A binding site that mixes greasy and charged side chains poses an awkward chemical problem. Covering hydrophobic surface is generally favorable, but covering a charge strips away its water, and the binder must offer something in exchange. The target here, a SnoaL-like domain-containing protein from Pseudoalteromonas luteoviolacea, presented such a mixture to an antibody Fv. Nothing was measured: the structures were computed, and every gain or loss in binding reflects how a structure predictor judged that variant's interface.

Target sequence: MKYLMLPLLFLAGCSSTSSVDENTKRLCENTLYQYTQIRDKGTTSQYLSLFTKDASFTVKRFGIELNGSKELADRFESARTKNKSVHLLTSGDVYVSAEGQLKAASNFILFMKEKNADVETKVLSGRYIDNLVISNNKCLFQTRDVIVDRIDTL

Starting design: VH: QVQLVQSGAEVKKPGASVKVSCKASGYGFETSTVHWVRQAPGQGLEWMGTINVIFGSSNYAQKFQGRVSMTRDTSTSTVYMELSSLRYEDTAVYYCARTDYTPYYEGGKEGVKIGAYWGQGTLVTVSS VL: QSVLTQPASVSGSPGQSITISCTGTSSDLGGYFRPSWYQQHPGKAPKLMIYEVSNRPSGVSSRFSGSKSGNTASLTISGLQAEDEADYYCFSRVNSSTWVFGGGTKLTVL

Predicted starting complex, target first:
């Protein structure tokens, strides 16, 4: 009785602070890593497959707000035509908010250079703040907000 | 202190081009976005387009597509707006307006103040 | 024609409160509709009064406030003063790449 009561109290406290199961966490972490590879080297179809059909993508610092597959595709294709990029995901956390929303918060470094110019490389570092959904055993971005914390050159 | 100083007034003939400069002083220019806005005599404000200073990429209002070019020179902290094939209705005061960006990290909100800083305006008169 | 509609003029007496509206004419605005408000005195460049619906920049009087309901944003000026007599413009993104000003509202303080 004494040990059963004590573990239930501690487990109840711990359970109320975390609800992301390991499979969901693994699926969403895979999507976070796939974004970096697909964004740099993937196809438009692969890129869109990371997002829900009505997803949004925002970089507020640069005035970028994209809604839906067409706008996501157009921006992806334009950026790939103009720039060489290397996205590095340096950390990430997948969790559930108090409202029950599946979310991720991650850190990135982006090395980017205009393709046909003798220019310096830009180094952007910041965070991704994501709302995620599970669909057909895959974790998809419903929203991705990009916070650019630093902008440097090499 | 951030300031935006624009080039002086210009008089142009129909069919000519004009290039208005907007020189920034103070911090934050190289990572900002600049909007160009014009105002015809007795009329309201009209958005023309925007340029991201760090990348040099631009978006233009459809009305000006094909006639407007927005560029920057980071070595002189200057943005430019060039309007070609001028018409009488292009007579206006042309303003540059710069964003100010405020990051918030912990539950706060990022802030983007479009037009936190304005140039003094450049009068462009199109007449024969 | 502007996508954003404002009344052409409003008036009020010193000490009163007034509200200036800015209404999107298209249901397609959606999440893009987060207007800024600018004050412009004759012969002067515009001044930012409110950004992102309701945020007041440092140095702007707390008599100015902004709000939004659906596709209508409002600028409210309380405790009207003679210096508030000016033109007021709302300004918002309307899609992924473009912004638009409202037609402007002339505020007269009687």
């Amino acid at each position: 009785m004494k040990y059963l009561m004590l573990p239930l109290l501690f487990l109840a406290g711990c359970s109320s602070t975390s609800s992301v199961d390991e499979n969901t966490k693994r699926l969403c972490e895979n999507t976070l890593y796939q974004y970096t590879q697909i964004r740099d080297k993937g196809t438009t179809s692969q890129y869109l497959s990371l997002f829900t059909k009505d997803a949004s993508f925002t970089v507020k610092r640069f005035g970028i707000e994209l809604n839906g597959s067409k706008e996501l595709a157009d921006r992806f294709e334009s950026a790939r035509t103009k720039n060489k990029s290397v996205h590095l995901l340096t950390s990430g956390d997948v969790y559930v908010s108090a409202e029950g929303q599946l979310k991720a918060a991650s850190n990135f470094i982006l090395f980017m250079k205009e393709k046909n110019a003798d220019v310096e490389t830009k180094v952007l570092s910041g965070r991704y703040i994501d709302n995620l959904v599970i669909s057909n055993n895959k974790c998809l971005f419903q929203t991705r907000d990009v916070i650019v914390d630093r902008i440097d050159t090499l | 202190q951030v300031q935006l100083v624009q080039s002086g007034a210009e008089v142009k003939k129909p069919g000519a081009s004009v290039k208005v400069s907007c020189k920034a002083s103070g911090y934050g220019f190289e990572t900002s976005t600049v909007h160009w806005v014009r105002q015809a005599p007795g009329q309201g404000l009209e958005w023309m387009g925007t340029i991201n200073v760090i990348f040099g990429s631009s978006n233009y209002a459809q009305k000006f597509q094909g006639r407007v070019s927005m560029t920057r020179d980071t070595s002189t902290s200057t943005v430019y707006m060039e309007l070609s094939s001028l018409r009488y209705e292009d007579t206006a005061v042309y303003y540059c307006a710069r964003t100010d960006y405020t990051p918030y990290y912990e539950g706060g909100k990022e802030g983007v103040k479009i037009g936190a800083y304005w140039g003094q305006g450049t009068l462009v008169t199109v007449s024969s | 024609q502007s996508v954003l509609t404002q009344p052409a003029s409003v008036s009020g007496s010193p000490g009163q409160s007034i509200t200036i509206s800015c209404t999107g004419t298209s249901s397609d605005l959606g999440g893009y509709f987060r207007p800024s408000w600018y004050q412009q005195h004759p012969g002067k460049a515009p001044k930012l009064m409110i950004y992102e619906v309701s945020n007041r920049p440092s140095g702007v009087s707390s008599r100015f406030s902004g709000s939004k309901s659906g596709n209508t944003a409002s600028l409210t000026i309380s405790g009207l003063q003679a210096e508030d007599e000016a033109d007021y413009y709302c300004f918002s993104r309307v899609n992924s790449s473009t912004w638009v000003f409202g037609g402007g509202t002339k505020l007269t303080v009687l």

Binder residues are marked HC for the heavy chain or LC for the light chain, and unmarked residues belong to the target. Numbering is sequential along each chain and follows no antibody scheme.

In the starting model, the HC covered F62, M112 and I151 with its first two CDR loops, while CDR-H3 lay along K60 and R61. The LC met K60, G63, E65, N67 and E71, largely through polar contacts. The starting design served as the running best until a variant surpassed it.

Trial 1 combined Y to F at HC position 104, Y to N at LC position 32 and R to N at LC position 93. HC Y104 had no steady partner. LC Y32 lay against E65 and hydrogen-bonded to N67 and E71, while LC R93 formed a salt bridge with E65 and a hydrogen bond to the G63 backbone. The variant came out far behind in the prediction. Both asparagines only grazed E65, HC F104 just reached R127, and a new contact between LC S96 and L66 did not compensate. Asparagine was probably too short to maintain the polar network, though the blame cannot be divided among the edits.

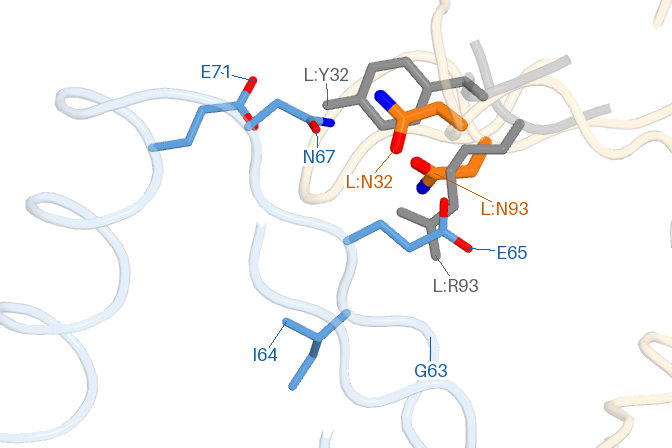
Y to N at LC positions 32 and 93 near G63, E65, N67 and E71, with old side chains in gray, new ones in orange and target residues in blue. The close-ups each come from a single predicted structure, whose polar contacts are dashed; the text counts only contacts that most of the models share.

Trial 2 changed Y to G at HC position 101 and Y to R at HC position 105, both in CDR-H3. HC Y101 rested against R61, and HC Y105 brushed R127 and D149. The modelled interface deteriorated sharply. The binder could no longer be placed reliably, so there were no new contacts to interpret. Glycine removes a ring and loosens the backbone, while arginine may have been unwelcome near R127; either could have contributed.

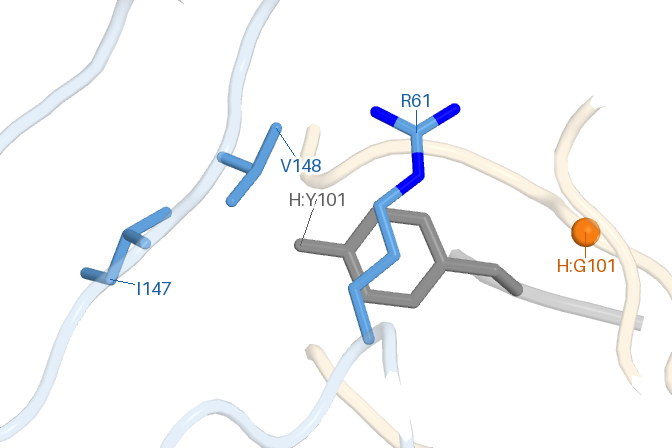
Y to G at HC position 101, with the variant laid onto the earlier design's pose near R61, I147 and V148.

Trial 3 made a single edit in CDR-H2, I to E at HC position 54. The isoleucine nestled against F62, K122 and I151. In the prediction, this variant fell far behind. The glutamate formed a salt bridge with K122 but gave up the packing against F62 and I151. An exposed ion pair, which competes with water, was apparently poor payment for that hydrophobic cover.

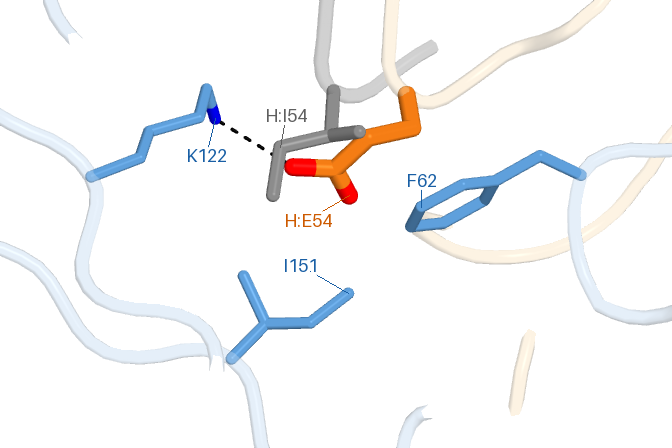
I to E at HC position 54, beside F62, K122 and I151.

Trial 4 paired E to L at HC position 110 with R to L at LC position 93. HC E110, in CDR-H3, touched K60 and I147 and had a backbone hydrogen bond to K60; LC R93, in CDR-L3, held G63 and E65. The modelled interface deteriorated severely, and no trustworthy pose emerged. Each leucine replaced a charge that had faced an opposite charge on the target, a plausible cause that could not be checked against contacts.

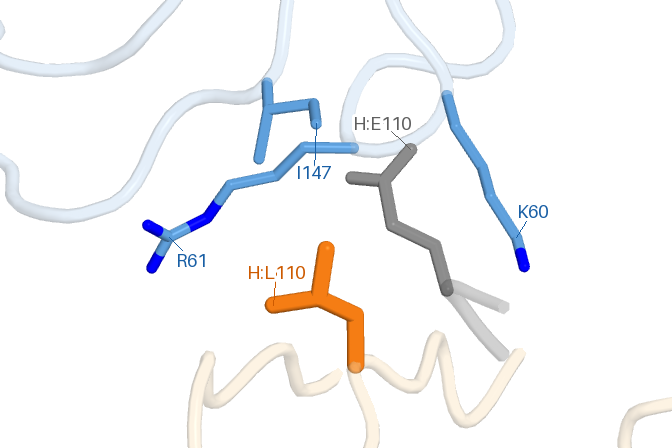
E to L at HC position 110, shown with K60, R61 and I147.

Trial 5 changed only E to D at HC position 110, shortening the side chain that lay against K60 and I147. The prediction was essentially unchanged, and the running best stayed. The aspartate kept the old contacts and added a salt bridge with K60. HC Y101 also gained contacts with K60 and the V148 backbone, and HC P103 with R127. A longer list of contacts did not mean a better predicted interface.

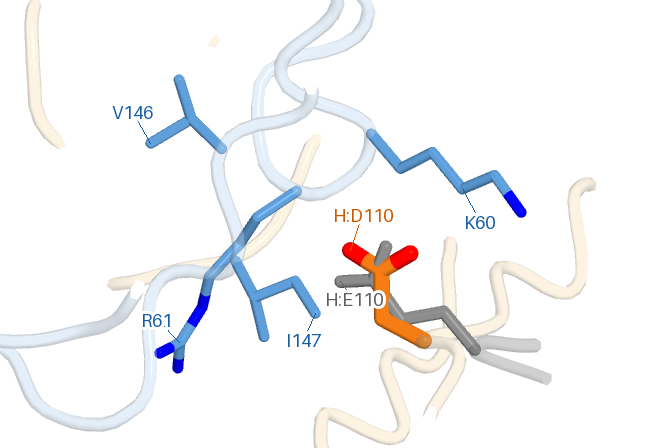
E to D at HC position 110, among K60, R61, V146 and I147.

Trial 6 joined T to I at HC position 31 with R to L at LC position 93. The threonine, in CDR-H1, touched I151, and the arginine bonded to G63 and E65. This design came out behind in the prediction. HC I31 still met I151, and LC L93 still leaned on E65, but the salt bridge and backbone hydrogen bond were gone. Those losses were the likelier cause: leucine can cover a carboxylate but cannot satisfy it.

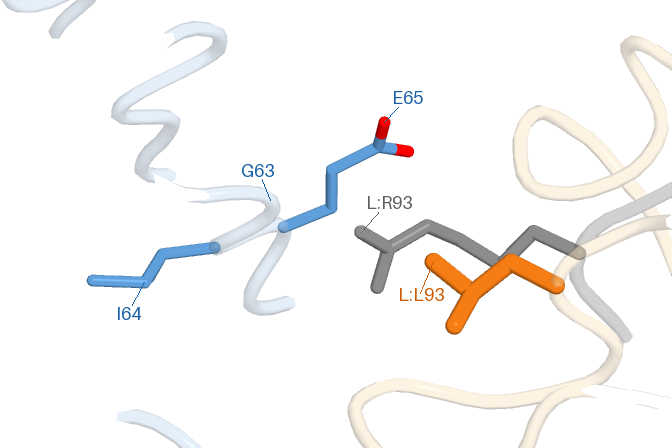
R to L at LC position 93, next to G63, I64 and E65.

Trial 7 changed Y to R at HC position 101, where the ring lay against R61. The modelled interface deteriorated greatly, leaving the binder's placement uncertain. Repulsion from K60 and R61 may have played a part, but glycine had accompanied a similar collapse in trial 2, so loss of the tyrosine itself was the simpler shared explanation.

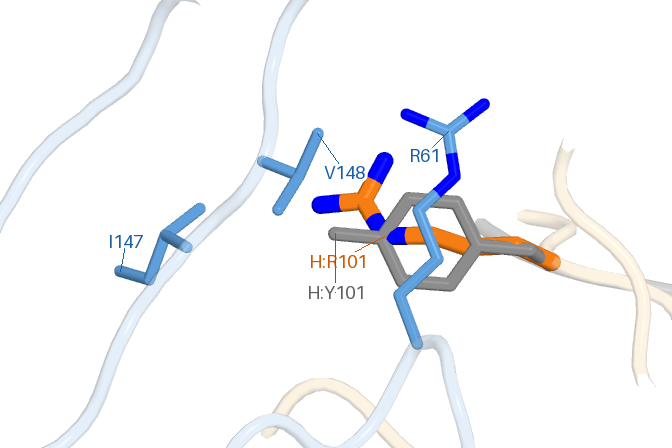
Y to R at HC position 101, shown with R61, I147 and V148.

Trial 8 combined Y to S at HC position 104 with Y to R at LC position 32. The HC tyrosine lacked a steady contact, while the LC tyrosine, in CDR-L1, touched E65, N67 and E71. The variant came out ahead in the prediction and became the running best, carrying both edits forward. LC R32 formed a salt bridge with E71 and a hydrogen bond to the E65 backbone, whereas HC S104 only skimmed R127 and I147. A long, positive hydrogen-bond donor seemed well suited to this acidic patch, although neither edit was tested alone.

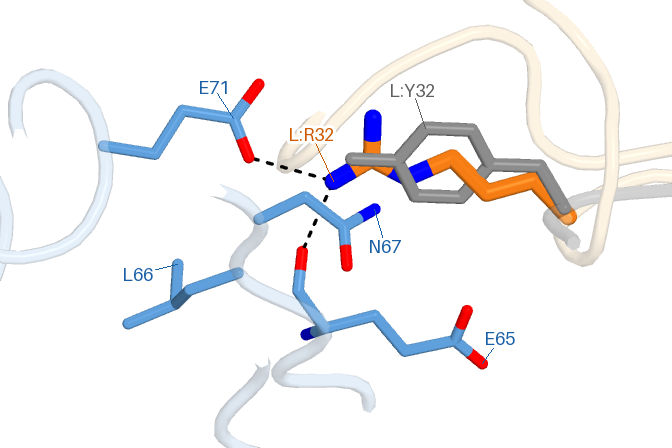
Y to R at LC position 32, facing E65, L66, N67 and E71.

Trial 9 changed E to Y at LC position 52 and S to K at LC position 96. The glutamate, in CDR-L2, was paired with K60, and the serine, in CDR-L3, now sat against E71. The modelled interface deteriorated. LC Y52 hardly reached K60, while LC K96 touched L66 and E71 and formed a salt bridge with D74. The new ion pair may not have repaid the lost one, or lysine may have been too bulky there.

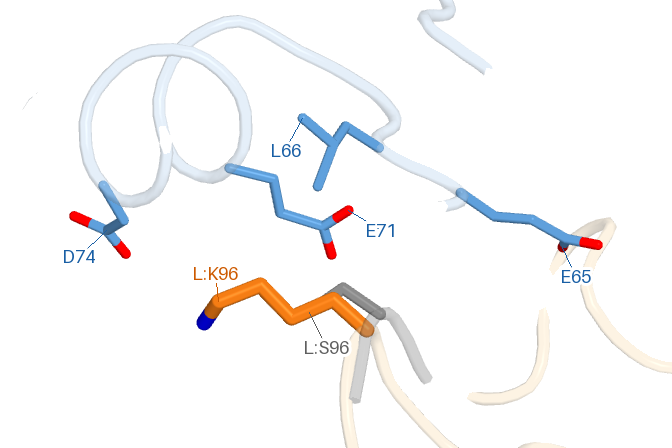
S to K at LC position 96, near E65, L66, E71 and D74.

Trial 10 brought together N to E at HC position 52, E to Q at HC position 110 and G to R at LC position 31. HC N52, in CDR-H2, grazed F62; HC E110 held K60 and I147; LC G31 had no regular partner. The modelled interface improved, and all three edits entered the running best. HC E52 formed a salt bridge with R75, HC Q110 kept only its packing against K60, and LC R31 brushed N67. Elsewhere, HC T31 reached F62, HC Y101 reached K60, and HC F55 gained a backbone hydrogen bond to N83, while HC V112 and LC E52 lost their hold on K60. The R75 pairing may have drawn CDR-H2 into a better fit, but its share of the gain was not isolated.

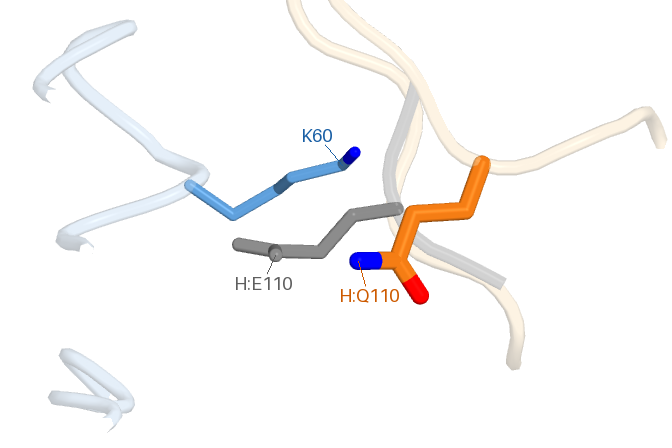
E to Q at HC position 110 beside K60, with the old binder laid onto the new pose.

Trial 11 changed F to Y at HC position 55, G to M at HC position 56 and R back to Y at LC position 32. HC F55 covered F62 and M112 and bonded to N83, HC G56 had a backbone hydrogen bond to K82, and LC R32 held E65 and E71. The prediction put this variant far behind. HC Y55 added I64 but lost N83, HC M56 kept the K82 bond, and LC Y32 traded the salt bridge for its original contacts. Despite some gains at K60 and N67, crowding in CDR-H2, loss of the LC charge, or both probably outweighed them.

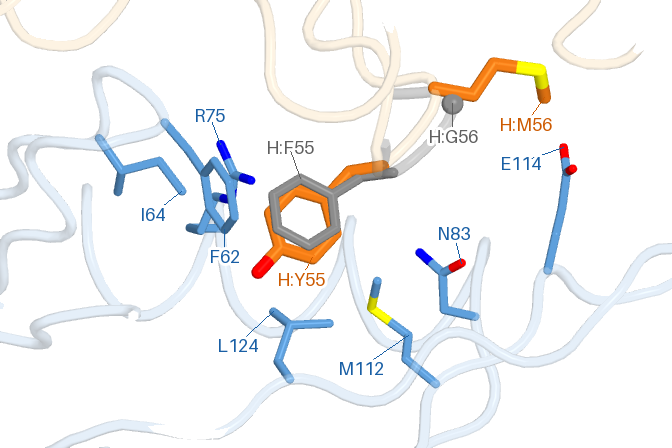
F to Y at HC position 55 and G to M at HC position 56, with F62, I64, N83, M112 and E114.

Trial 12 shrank three side chains: T to S at HC position 33, R to S at LC position 32 and S to G at LC position 96. HC T33 lightly touched F62, LC R32 bonded to E65 and E71, and LC S96 rested on E71. The modelled interface deteriorated by a wide margin. All three replacements made only glancing contact, and HC F55 lost its N83 bond, although LC E52 regained K60. The smaller LC residues probably left the acidic patch without adequate partners.

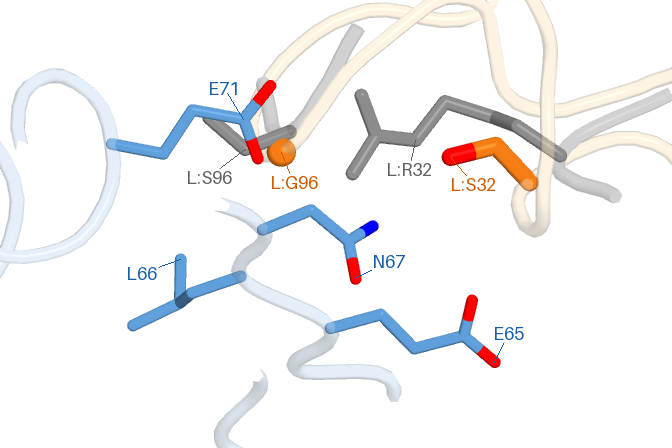
R to S at LC position 32 and S to G at LC position 96, near E65, L66, N67 and E71.

Trial 13 enlarged three side chains: S to N at HC position 57, V to I at HC position 112 and S to L at LC position 96. HC S57 skimmed K82, HC V112 skimmed K60 and G63, and LC S96 touched E71. This variant came out a long way behind in the prediction. HC N57 hydrogen-bonded to S78, HC I112 remained peripheral, and LC L96 met L66 and E71, while HC Q110 slipped off K60. These modest changes did not explain so large a drop.

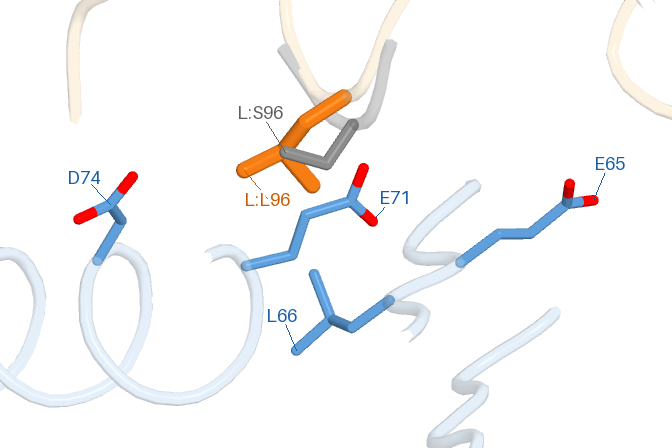
S to L at LC position 96, shown with E65, L66, E71 and D74.

Trial 14 changed G to E at HC position 56, whose backbone bonded to K82. A large deterioration of the modelled interface followed. That bond survived, but the new carboxylate sat close to E114. The framework residue HC R72 lost its salt bridge with E114, and HC F55 lost N83, even as contacts with K60 returned. Charge repulsion was a likely cause, and the methionine variant in trial 11 left open that any side chain would be awkward here.

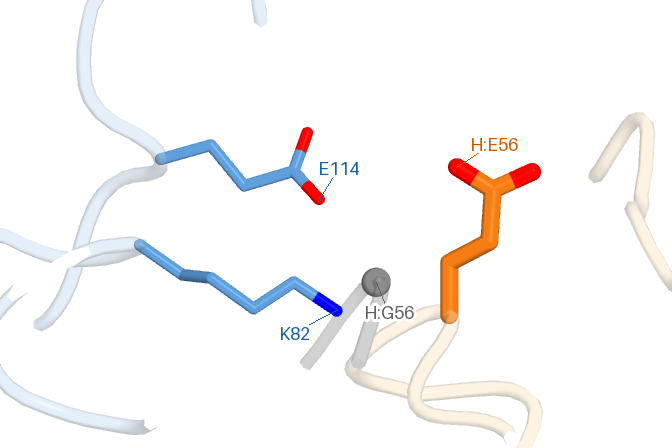
G to E at HC position 56, near K82 and E114.

Trial 15 changed E to D at HC position 30, a CDR-H1 residue paired with K122. The variant came out level in the prediction and was not carried forward. The aspartate kept the salt bridge, though HC T31 lost touch with F62. Either acid seemed able to reach the flexible lysine.

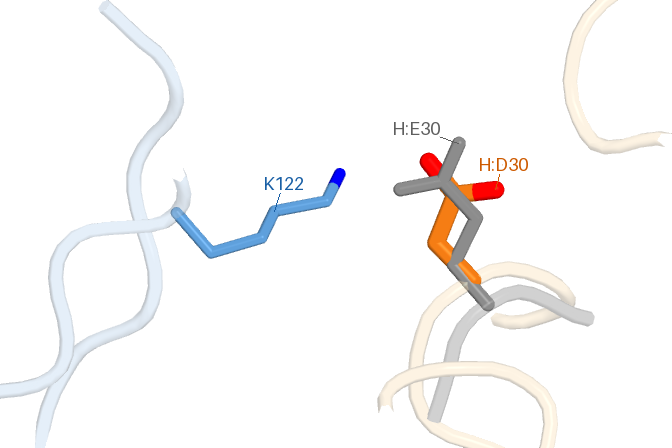
E to D at HC position 30, beside K122.

Trial 16 changed A to E at HC position 116, a CDR-H3 residue with no lasting target contact. The modelled interface improved, and this became the running best. The glutamate found no steady partner either. However, HC Y101 moved from K60 and R61 onto F62 and G63, and HC Q110 left K60. The edit probably acted indirectly, by altering how the loop sat.

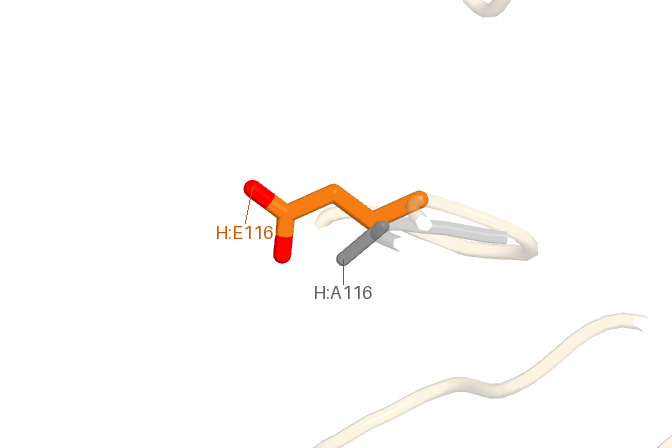
A to E at HC position 116, with no target residue close enough to be drawn.

Trial 17 combined Y to W at HC position 101, R to K at LC position 32 and S to R at LC position 96. HC Y101 lay on F62 and G63, LC R32 held E65 and E71, and LC S96 touched E71. The design ended up far behind in the prediction. The pose shifted: HC W101 lay against K60 and R61, LC K32 only brushed S56 and N67, and LC R96 brushed D54, N67 and E71. Keeping an aromatic ring and a positive charge did not preserve the fit, perhaps because shape mattered too, but no single edit could be blamed.

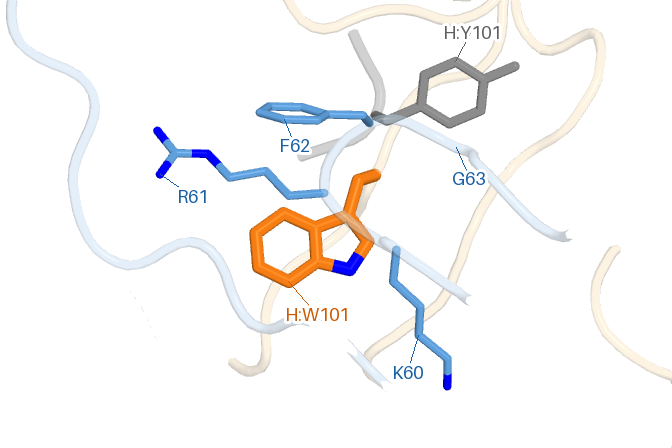
Y to W at HC position 101, shown with K60, R61, F62 and G63.

The overall best was the design from trial 16, which came out far ahead of the start in the prediction and had a confidently modelled interface. It carried N to E at position 52, Y to S at position 104, E to Q at position 110 and A to E at position 116 in the HC, with G to R at position 31 and Y to R at position 32 in the LC.

Final design: VH: QVQLVQSGAEVKKPGASVKVSCKASGYGFETSTVHWVRQAPGQGLEWMGTIEVIFGSSNYAQKFQGRVSMTRDTSTSTVYMELSSLRYEDTAVYYCARTDYTPSYEGGKQGVKIGEYWGQGTLVTVSS VL: QSVLTQPASVSGSPGQSITISCTGTSSDLGRRFRPSWYQQHPGKAPKLMIYEVSNRPSGVSSRFSGSKSGNTASLTISGLQAEDEADYYCFSRVNSSTWVFGGGTKLTVL

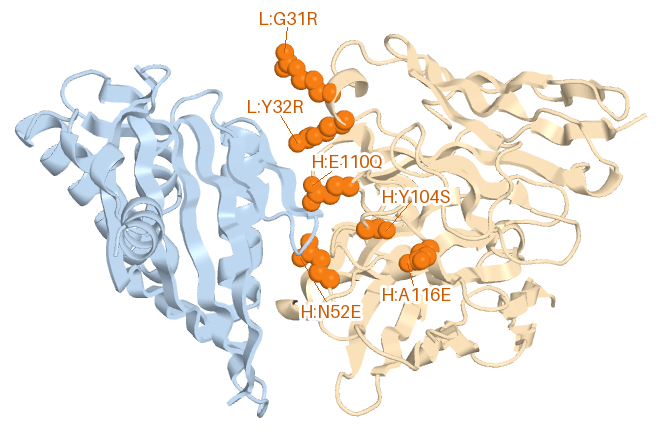
The whole final complex, with the target in pale blue, the binder in pale orange and side chains that differ from the start as orange spheres.

The predictions favored a hydrophobic center with matched charges around it. F62 was that center, covered by HC T31, I54, F55 and Y101, with HC F55 also reaching M112. The evidence was most direct for a nonpolar side chain at HC position 54 and tyrosine at HC position 101. On the acidic side, the preferred designs had arginines at LC positions 32 and 93, long enough to pair with E71 and E65 and to bond to the target's backbone, alongside a small serine at LC position 96. The HC supplied an acid at position 30 for K122, glutamate at position 52 for R75, and arginine at position 72 for E114, with glycine at position 56 against K82. Glutamate at HC position 116 helped without a steady contact of its own.

The predictions argued against trading packing on F62 for a salt bridge, placing an acid beside E114, and putting short or greasy side chains in place of the arginines at LC positions 32 and 93. Because many edits came in groups, several of these preferences remained inferences, and whether any of the designs really binds is unknown.